# An antibody Fv against a Micrococcaceae DUF1508 domain-containing protein

Target sequence: MPGHFELVSDPDGGCRVKLIDARGSELALSAPYRDRKAAVRGIDAFREIAATAVIKDHTSTAPSTRPAPTSLQGNPPGSHNEDIG

Starting heavy (HC) and light (LC) variable domains, each numbered sequentially: VH: EVQLEESGPELVKPGASVKISCKASGYTLSKYYMNWLRQKPGQGLEWIGWVQGSDTYYNEKFKDKATLTADTSSSIVYMHLSSLTSDDNAVYFCTRSDKLGGLDYWGEGTLLTVSS VL: DILMTQTPLSLPVSLGDQASISCRSSQSVVDDKGNNRFEWYLQKPGQSPTLLIYKASNRASGVPDRFSGSGSGTDFTLKISRVEAEDLGVYYCFQKYELPKTFGAGTKLEVK

Backbone model:
């Protein structure tokens, strides 16, 4: 079963978007949108960004030269879905 | 026991800015949305927005007027109001959102007077 | 924005009377779980507002049972079975279904 988006009411008003994976697990939960229409536009924007977005890795402390990787046995690097916060 | 203590009345000149505070006690501030409301003299209530930690949401009407912040370590939320005019004369309330119910605890209100 | 329309805007009563206040929202305020995201507040003279009713019909803690809320969707009513002096003030309806959250203009309950 493919993953999907769910539109849910926020307890304090507005609407949030859940991203659900193929196993039914919640991958991400958005910040509140004002209403259902705004949430749907947010999903459309997410789809466009996710298709082409680059990864900016802020986990390094210095942008120095790195040694070439010594092993390349994995699958190609993929984009990952980040929380819509 | 939950208490919200707002800062005292403010008298300011047009064009100035002001920062109103709301000190929360009796609960963990970061676990609740803290709302700000405006009530102009003789008028009703308007919702300005909420803050929780670094997250905020603003009524579009106030997004160029108000900035909401929270200092979780001191248990204080702040509202900064900029470019003040007499249209900003009002009492400003802070209030806590209860996930089960409504706005369950309220500050006493901060009177802002902008005089020429 | 959801417009909340209260009627009447002023409600003069004698103490002991029943009072009824209406609020209509410009669109439904029922969420995906069937809850009305609708509340009633009382602001007594010179005081901060206090919560009376949440989810359209549930009394908040400490609210006397002479207060009752009813309605669903777009039409809501607050009733006070026997008005007492401490009930005087301005009543506001409020929606938190969508953002911005919005109040009605208020109904002033006062002695005739």
């Amino acid at each position: 079963m493919p993953g999907h988006f769910e539109l849910v009411s926020d307890p304090d008003g507005g609407c949030r978007v859940k991203l659900i994976d193929a196993r039914g697990s919640e991958l991400a939960l958005s910040a509140p949108y004002r209403d259902r229409k705004a949430a749907v536009r947010g999903i459309d924007a997410f789809r466009e960004i996710a298709a082409t977005a680059v990864i900016k890795d802020h986990t390094s402390t210095a942008p120095s030269t790195r040694p070439a990787p010594t092993s390349l046995q994995g699958n190609p690097p993929g984009s990952h879905n980040e929380d819509i916060g | 026991e939950v208490q919200l203590e707002e800062s005292g009345p403010e008298l300011v000149k047009p064009g100035a800015s002001v920062k109103i505070s709301c000190k929360a006690s009796g609960y963990t501030l970061s676990k609740y949305y803290m709302n700000w409301l405006r009530q102009k003299p003789g008028q009703g209530l308007e919702w300005i927005g909420w803050v929780q930690g670094s997250d905020t949401y603003y009524n579009e009407k106030f997004k160029d007027k108000a900035t909401l912040t929270a200092d979780t370590s001191s248990s204080i939320v702040y509202m900064h109001l900029s470019s003040l005019t007499s249209d900003d004369n009002a009492v400003y309330f802070c209030t806590r959102s209860d996930k089960l119910g409504g706005l369950d605890y309220w500050g006493e209100g901060t009177l802002l007077t902008v005089s020429s | 924005d959801i417009l909340m329309t209260q009627t009447p805007l002023s409600l003069p009563v004698s103490l002991g009377d029943q009072a009824s206040i209406s609020c209509r929202s410009s669109q439904s305020v029922v969420d995906d779980k069937g809850n009305n995201r609708f509340e009633w507040y009382l602001q007594k003279p010179g005081q901060s507002p206090t919560l009376l009713i949440y989810k359209a019909s549930n009394r908040a803690s400490g609210v006397p049972d002479r207060f009752s809320g009813s309605g669903s969707g777009t039409d809501f009513t607050l009733k006070i079975s026997r008005v007492e002096a401490e009930d005087l003030g301005v009543y506001y309806c409020f929606q938190k279904y969508e953002l911005p959250k919005t109040f009605g203009a208020g109904t002033k309950l006062e002695v005739k």

All structures and binding effects here came from computation rather than measurement.

## The light-chain loops

Trial 1 introduced LC p.Asp31Ser, p.Arg37Val, p.Tyr97Ile and p.Glu98Ser, and predicted binding became much looser. LC Arg37 had rested against target Pro11 and hydrogen-bonded to its backbone, which a valine side chain cannot do. No reliable pose emerged to show which edit mattered, and the starting design remained the running best.

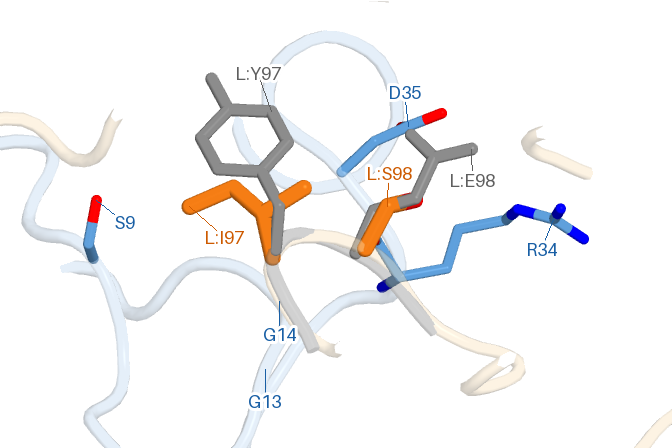
LC p.Glu98Ser and p.Tyr97Ile overlaid on the earlier pose near target Gly14 and Asp35, with old side chains gray, new ones orange and target residues blue. Here and below, any dashes link polar atoms that lie close in one sampled model; some don't hold up in repeat predictions, and the text doesn't count them.

Edited by LC p.Asp31Asn, p.Arg37Ser and p.Lys101Pro in trial 2, the binder was expected to bind far less strongly. Its pose was uncertain, but proline could not have kept the salt bridge from LC Lys101 to target Asp12, and serine lacked the reach of LC Arg37.

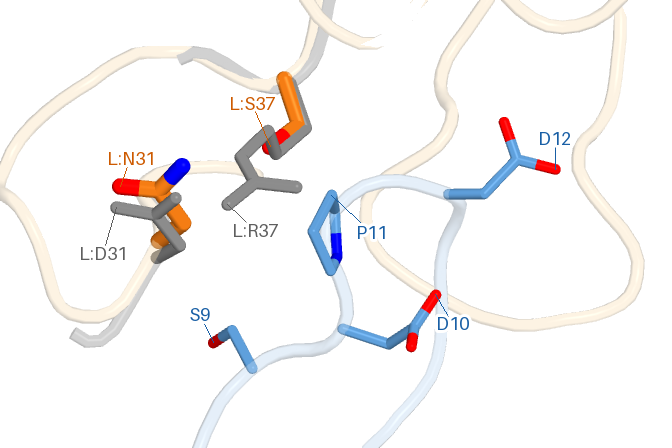
LC p.Asp31Asn and p.Arg37Ser overlaid on the earlier pose near target Ser9 and Pro11.

In trial 3, modeling suggested that HC p.Tyr57Met with LC p.Asp32Ala, p.Tyr97Ile and p.Leu99Pro greatly loosened binding, leaving no dependable pose. LC Leu99 had nestled against target Gly13, Gly14 and Arg34, pairing its backbone with that of Arg34. Proline lacks an amide hydrogen and may have disrupted that pairing, while alanine gave up LC Asp32's hydrogen bond to target Ser9.

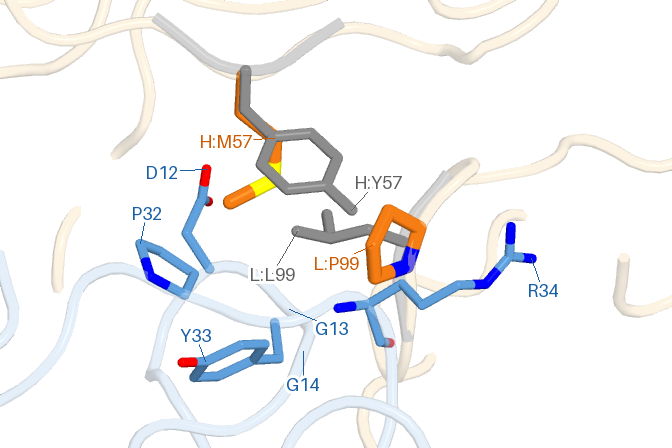
LC p.Leu99Pro and HC p.Tyr57Met overlaid on the earlier pose near target Gly13, Gly14 and Arg34.

## Around target Asp10 and Asp12

Trial 4's variant, HC p.Tyr33Arg, p.Tyr57Phe, p.Asp98Asn and p.Leu100Asn, outperformed the running best in predicted binding, and all four edits were carried forward. HC Tyr33, in CDR-H1, had lain against target Asp12 and hydrogen-bonded to Arg16. Arginine kept the packing and formed salt bridges with target Asp10 and Asp12, plausibly outweighing repulsion from nearby Arg16. HC Phe57 still leaned on target Arg34, and the asparagines made little or no contact, though no edit was tested alone.

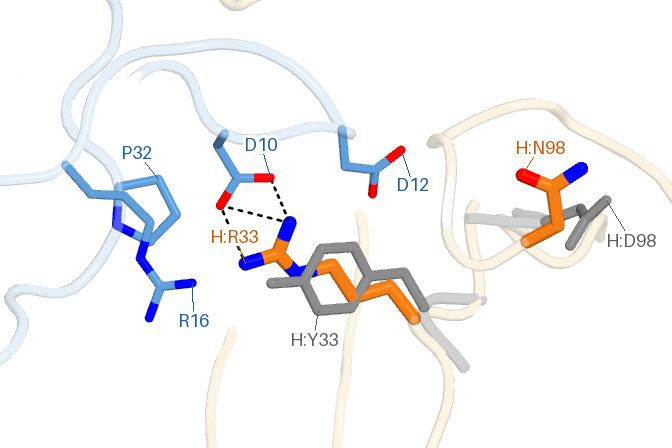
HC p.Tyr33Arg and p.Asp98Asn, with target Asp10, Asp12 and Arg16.

In trial 5, HC p.Arg33Glu, p.Asn100Thr and p.Gly101Lys with LC p.Asp31Ile likely made a far looser binder. No convincing pose was found. Glutamate would have faced target Asp10 and Asp12 with their own charge, a plausible cause, since the other edited residues had only grazed the target.

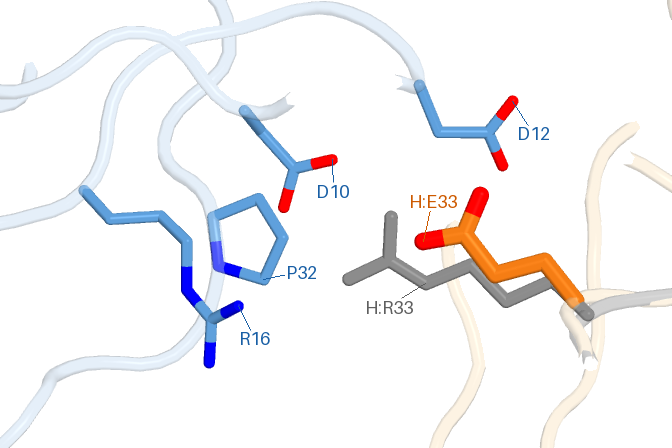
HC p.Arg33Glu overlaid on the earlier pose near target Asp10, Asp12 and Arg16.

Trial 6's sequence, containing HC p.Asn35Gln, p.Ser97Phe and p.Gly101Leu with LC p.Lys101Arg, bound much more loosely in the model. HC Phe97 traded serine's hydrogen bond to target Asp12 for packing against Pro11 and Asp12, and the pose shifted. LC Arg101 kept the salt bridge, and both it and HC Gln35 gained hydrogen bonds to target Asp12. Crowding this aspartate with larger side chains may have cost more than those bonds returned.

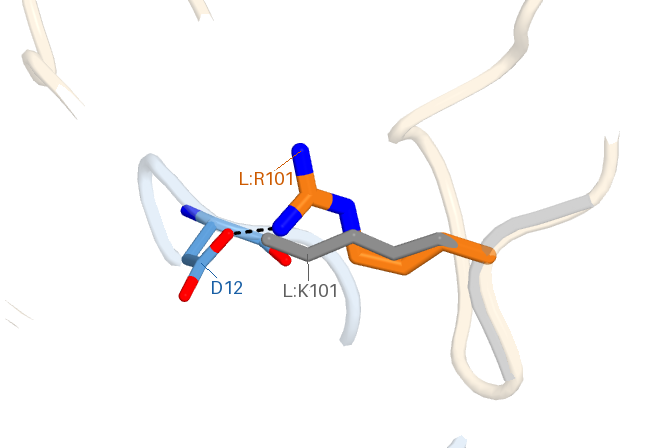
LC p.Lys101Arg beside target Asp12.

## CDR-L3 and the stretch from target Ser9 to Gly14

Trial 7 introduced HC p.Gly102Leu with LC p.Lys96Arg and p.Tyr97Trp, and predicted binding tightened, making this the running best. Both LC positions kept their backbone hydrogen bonds, to target Gly13 and Gly14 respectively. Arginine added a hydrogen bond to the target's Pro11 backbone, and tryptophan's broader ring settled against Ser9; either could have helped. HC Leu102 made no lasting contact. As the pose shifted, LC Arg37 left target Pro11 to bond with Ser9 and the Asp10 backbone, while LC Asp32 released Ser9.

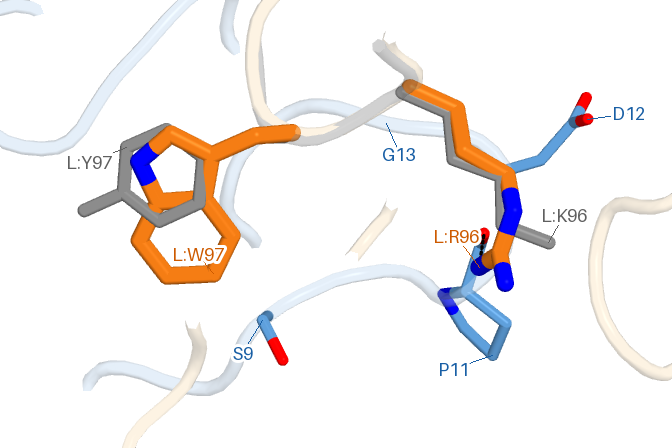
LC p.Lys96Arg and p.Tyr97Trp, with target Ser9, Pro11 and Gly13.

Edited by HC p.Ser97Leu with LC p.Glu98Ser and p.Lys101Leu in trial 8, the binder was predicted to bind far less strongly. The leucines removed a hydrogen bond and a salt bridge to target Asp12, probably leaving its charge poorly satisfied, and the pose moved. LC Ser98 ended both the repulsion and the packing with target Asp35, without rescuing the variant.

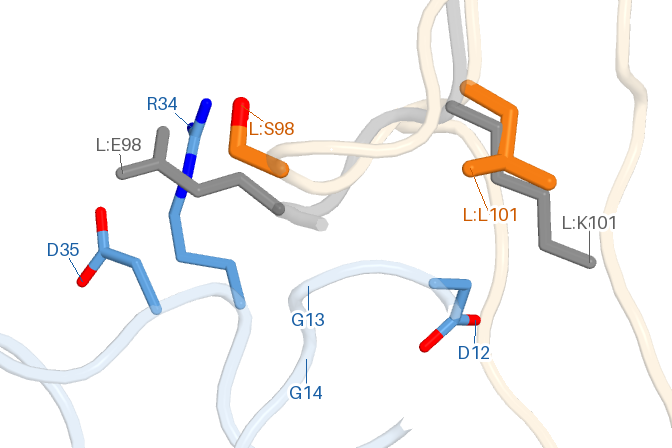
LC p.Glu98Ser and p.Lys101Leu, with target Asp12, Arg34 and Asp35.

For trial 9, modeling suggested that HC p.Ser97Glu with LC p.Arg96Pro, p.Glu98Gly and p.Leu99Ile sharply loosened binding. Without a trustworthy pose, the causes remained conjecture: glutamate put negative charge where serine had bonded to target Asp12, and proline and glycine could have distorted the CDR-L3 backbone that paired with the target.

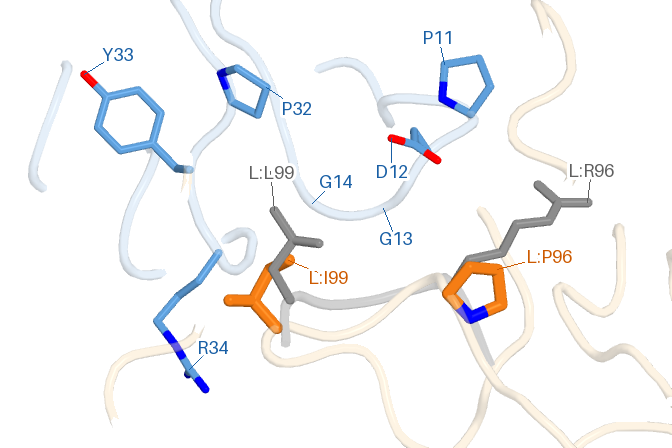
LC p.Leu99Ile and p.Arg96Pro overlaid on the earlier pose near target Pro11, Gly13 and Arg34.

Trial 10's variant, HC p.Arg33His with LC p.Trp97Thr, p.Leu99Asp and p.Lys101Asn, badly underperformed the running best in predicted binding and had no credible pose. It replaced both cations that bridged to target Asp12 with largely neutral residues. It also removed the ring against target Ser9 and put a charge where leucine had packed.

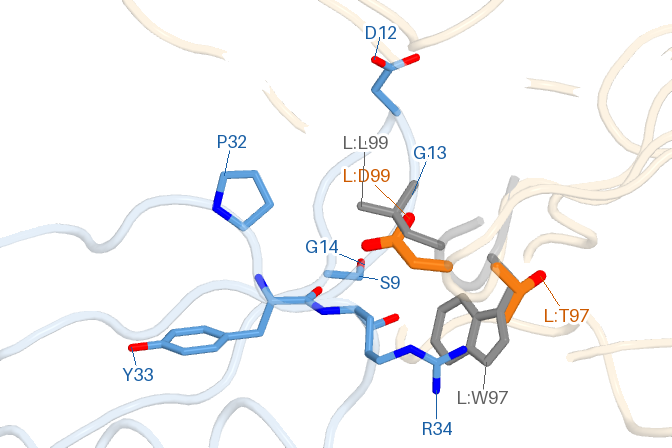
LC p.Leu99Asp and p.Trp97Thr overlaid on the earlier pose near target Ser9, Gly14 and Arg34.

In trial 11, HC p.Arg33Tyr and p.Lys99Gly with LC p.Arg96Lys likely made a looser binder. Tyrosine recovered its hydrogen bond to target Arg16 but surrendered the salt bridges. LC Lys96 lost the bond to target Pro11 despite keeping the charge, and LC Arg37 and Trp97 lost their hold on Ser9. A new bond from the HC Gly99 backbone to target Asp83 apparently did not compensate.

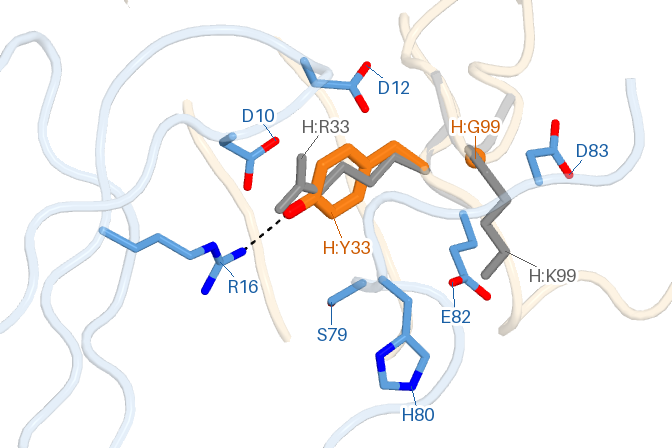
HC p.Arg33Tyr and p.Lys99Gly near target Asp12, Arg16 and Asp83, with the old binder overlaid on the new pose.

Trial 12's sequence, containing LC p.Arg96Gly, p.Leu99Phe and p.Pro100Thr, was computed to bind much more loosely, and could not be placed with confidence. Glycine removed the side chain that reached target Pro11. Phenylalanine may have fitted poorly against target Gly13, Gly14 and Arg34, and losing proline may have slackened CDR-L3.

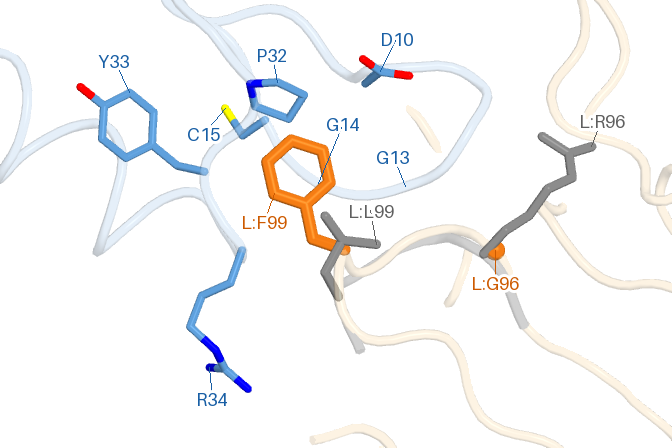
LC p.Leu99Phe and p.Arg96Gly overlaid on the earlier pose near target Gly13, Gly14 and Arg34.

## CDR-H1, CDR-L1 and their neighbors

Trial 13 introduced HC p.Arg33Tyr, p.Lys99Gly and p.Asn100Leu with LC p.Arg37His, and predicted binding loosened. Tyrosine again forfeited the salt bridges, while the shorter histidine only brushed target Ser9 and Asp10, where arginine had hydrogen-bonded. HC positions 99 and 100 stayed peripheral. The pose shifted, and LC Leu99 came away from target Gly14.

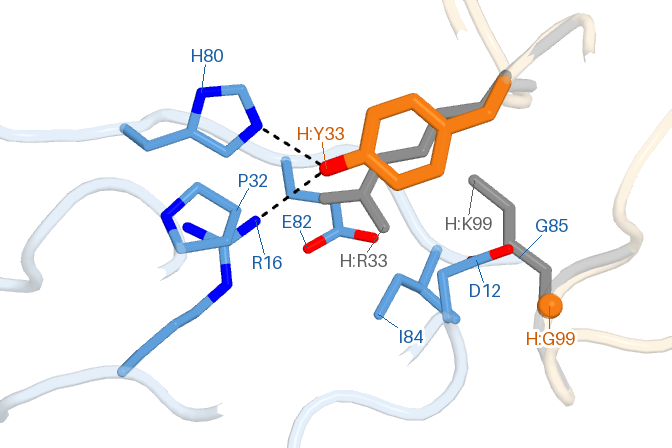
HC p.Arg33Tyr and p.Lys99Gly near target Asp12 and Arg16, with the old binder overlaid on the new pose.

Edited by HC p.Arg33Gly and p.Gly101Arg with LC p.Glu98Leu and p.Pro100Tyr in trial 14, the binder was expected to bind far less strongly. No pose was dependable. Glycine removed the bridges to target Asp10 and Asp12, and an arginine at HC 101, previously skimming Pro11 and Asp12, seemed to be no substitute.

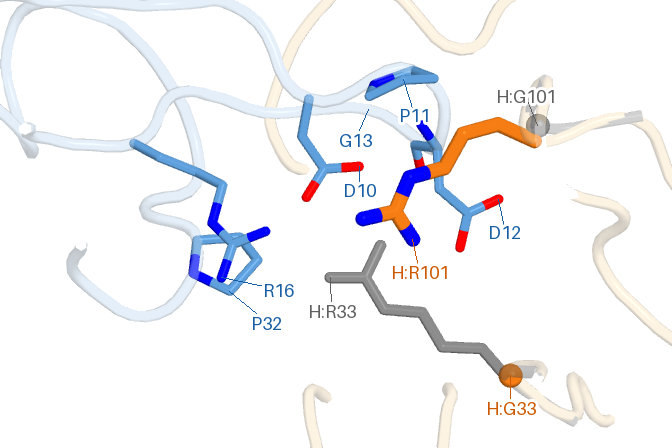
HC p.Gly101Arg and p.Arg33Gly overlaid on the earlier pose near target Asp10, Pro11 and Asp12.

In trial 15, the modeled complex suggested that HC p.Arg33Phe and p.Trp50His with LC p.Arg37Gln greatly loosened binding. Phenylalanine touched target Asp12 but offered neither charge nor a hydrogen bond. HC position 50 switched its packing from target Pro32 to Asp12, LC Gln37 made no steady contact, and LC Leu99 lost target Gly14. Packing seemed a poor replacement for polar partners.

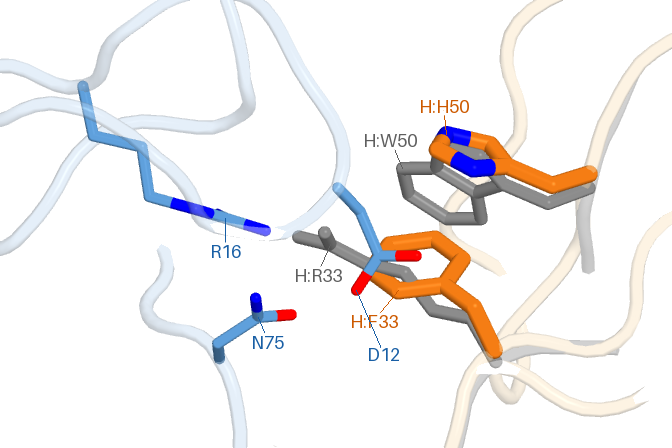
HC p.Arg33Phe and p.Trp50His near target Asp12 and Arg16, with the old binder overlaid on the new pose.

## CDR-H2 and target Pro32 to Asp35

Trial 16's variant, HC p.Leu29Ile and p.Phe57Pro with LC p.Arg96Tyr and p.Glu98Gln, underperformed the running best in predicted binding. HC Ile29 stayed off the target, and HC Pro57 met target Pro32 instead of Arg34. LC Tyr96 lost the bond to target Pro11, and LC Leu99 loosened its grip on Gly14 and Arg34. These losses apparently outweighed the gains, which included a salt bridge from HC Asp55 to target Arg16 and LC Gln98 packing against target Asp35 without repulsion.

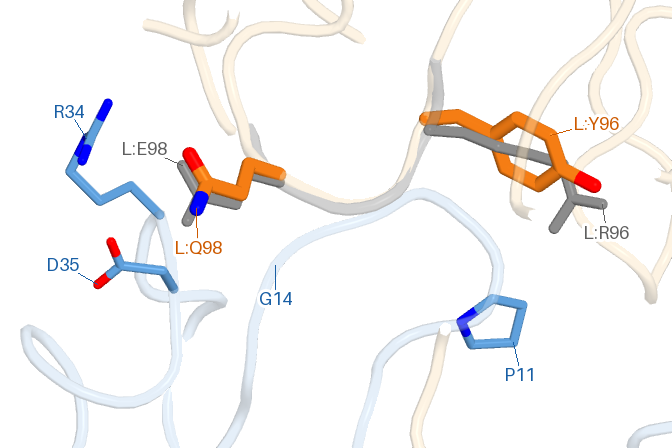
LC p.Arg96Tyr and p.Glu98Gln near target Pro11 and Asp35, with the old binder overlaid on the new pose.

In trial 17, HC p.Trp50Asn and p.Lys99Arg with LC p.Arg37Lys likely made a looser binder. HC Asn50 exchanged packing against target Pro32 for a hydrogen bond to Asp12, and HC Arg99 still only grazed Pro11. LC Lys37 lost the bonds to target Ser9 and Asp10, suggesting that arginine's forked donor group mattered beyond its charge. LC Trp97 also left target Ser9.

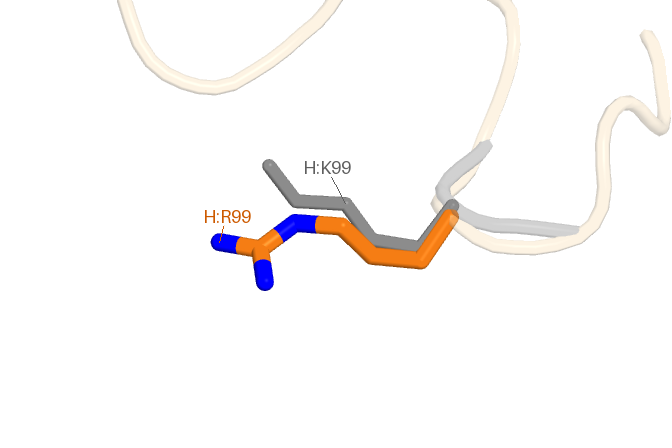
HC p.Lys99Arg, with no target residue near enough to draw.

Trial 18's sequence, containing HC p.Arg33Pro, p.Asn35Tyr and p.Ser97Asp with LC p.Leu99Arg, was predicted to bind much more loosely, with no reliable pose. It took a cation from target Asp12 and set an anion beside it, while LC Arg99 would have faced the like charge of target Arg34.

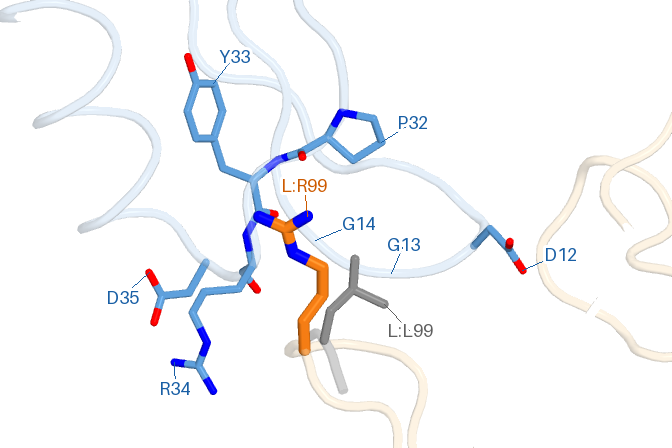
LC p.Leu99Arg overlaid on the earlier pose near target Gly13, Gly14 and Arg34.

## What this target wants from a binder

The best design was trial 7's, which retained the trial 4 edits. Its predicted binding was far better than the start's, although its interface was modeled with only moderate confidence.

Its sequence: VH: EVQLEESGPELVKPGASVKISCKASGYTLSKYRMNWLRQKPGQGLEWIGWVQGSDTFYNEKFKDKATLTADTSSSIVYMHLSSLTSDDNAVYFCTRSNKNGLLDYWGEGTLLTVSS VL: DILMTQTPLSLPVSLGDQASISCRSSQSVVDDKGNNRFEWYLQKPGQSPTLLIYKASNRASGVPDRFSGSGSGTDFTLKISRVEAEDLGVYYCFQRWELPKTFGAGTKLEVK

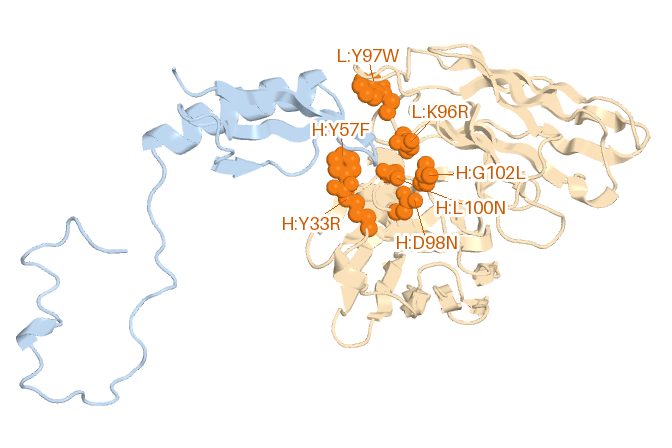
The whole final complex, with the target pale blue, the binder pale orange and side chains that differ from the start as orange spheres.

The predictions favored surrounding the target's acidic loop with cations and hydrogen-bond donors: HC Arg33 for Asp10 and Asp12, and LC Lys101 and the small HC Ser97 for Asp12. They favored arginine at LC 37 and LC 96, reaching target Ser9 and the Asp10 and Pro11 backbone, where variants with lysine lost those bonds.

CDR-L3 carried the backbone pairing with target Gly13, Gly14 and Arg34, and the preferred side chains were tryptophan at LC 97 and leucine at LC 99. Every variant replacing that leucine lost a reliable pose. Aromatics at HC 50 and HC 57 covered target Pro32 and Arg34, and LC Asp1, never edited, formed a salt bridge with Arg34.

The predictions disfavored acidic or bulky hydrophobic replacements around target Asp12, and new prolines or glycines in CDR-L3. No variant that removed the like-charge pairing of LC Glu98 with target Asp35 came out ahead. Because every trial combined edits, these preferences remained inferences about individual positions.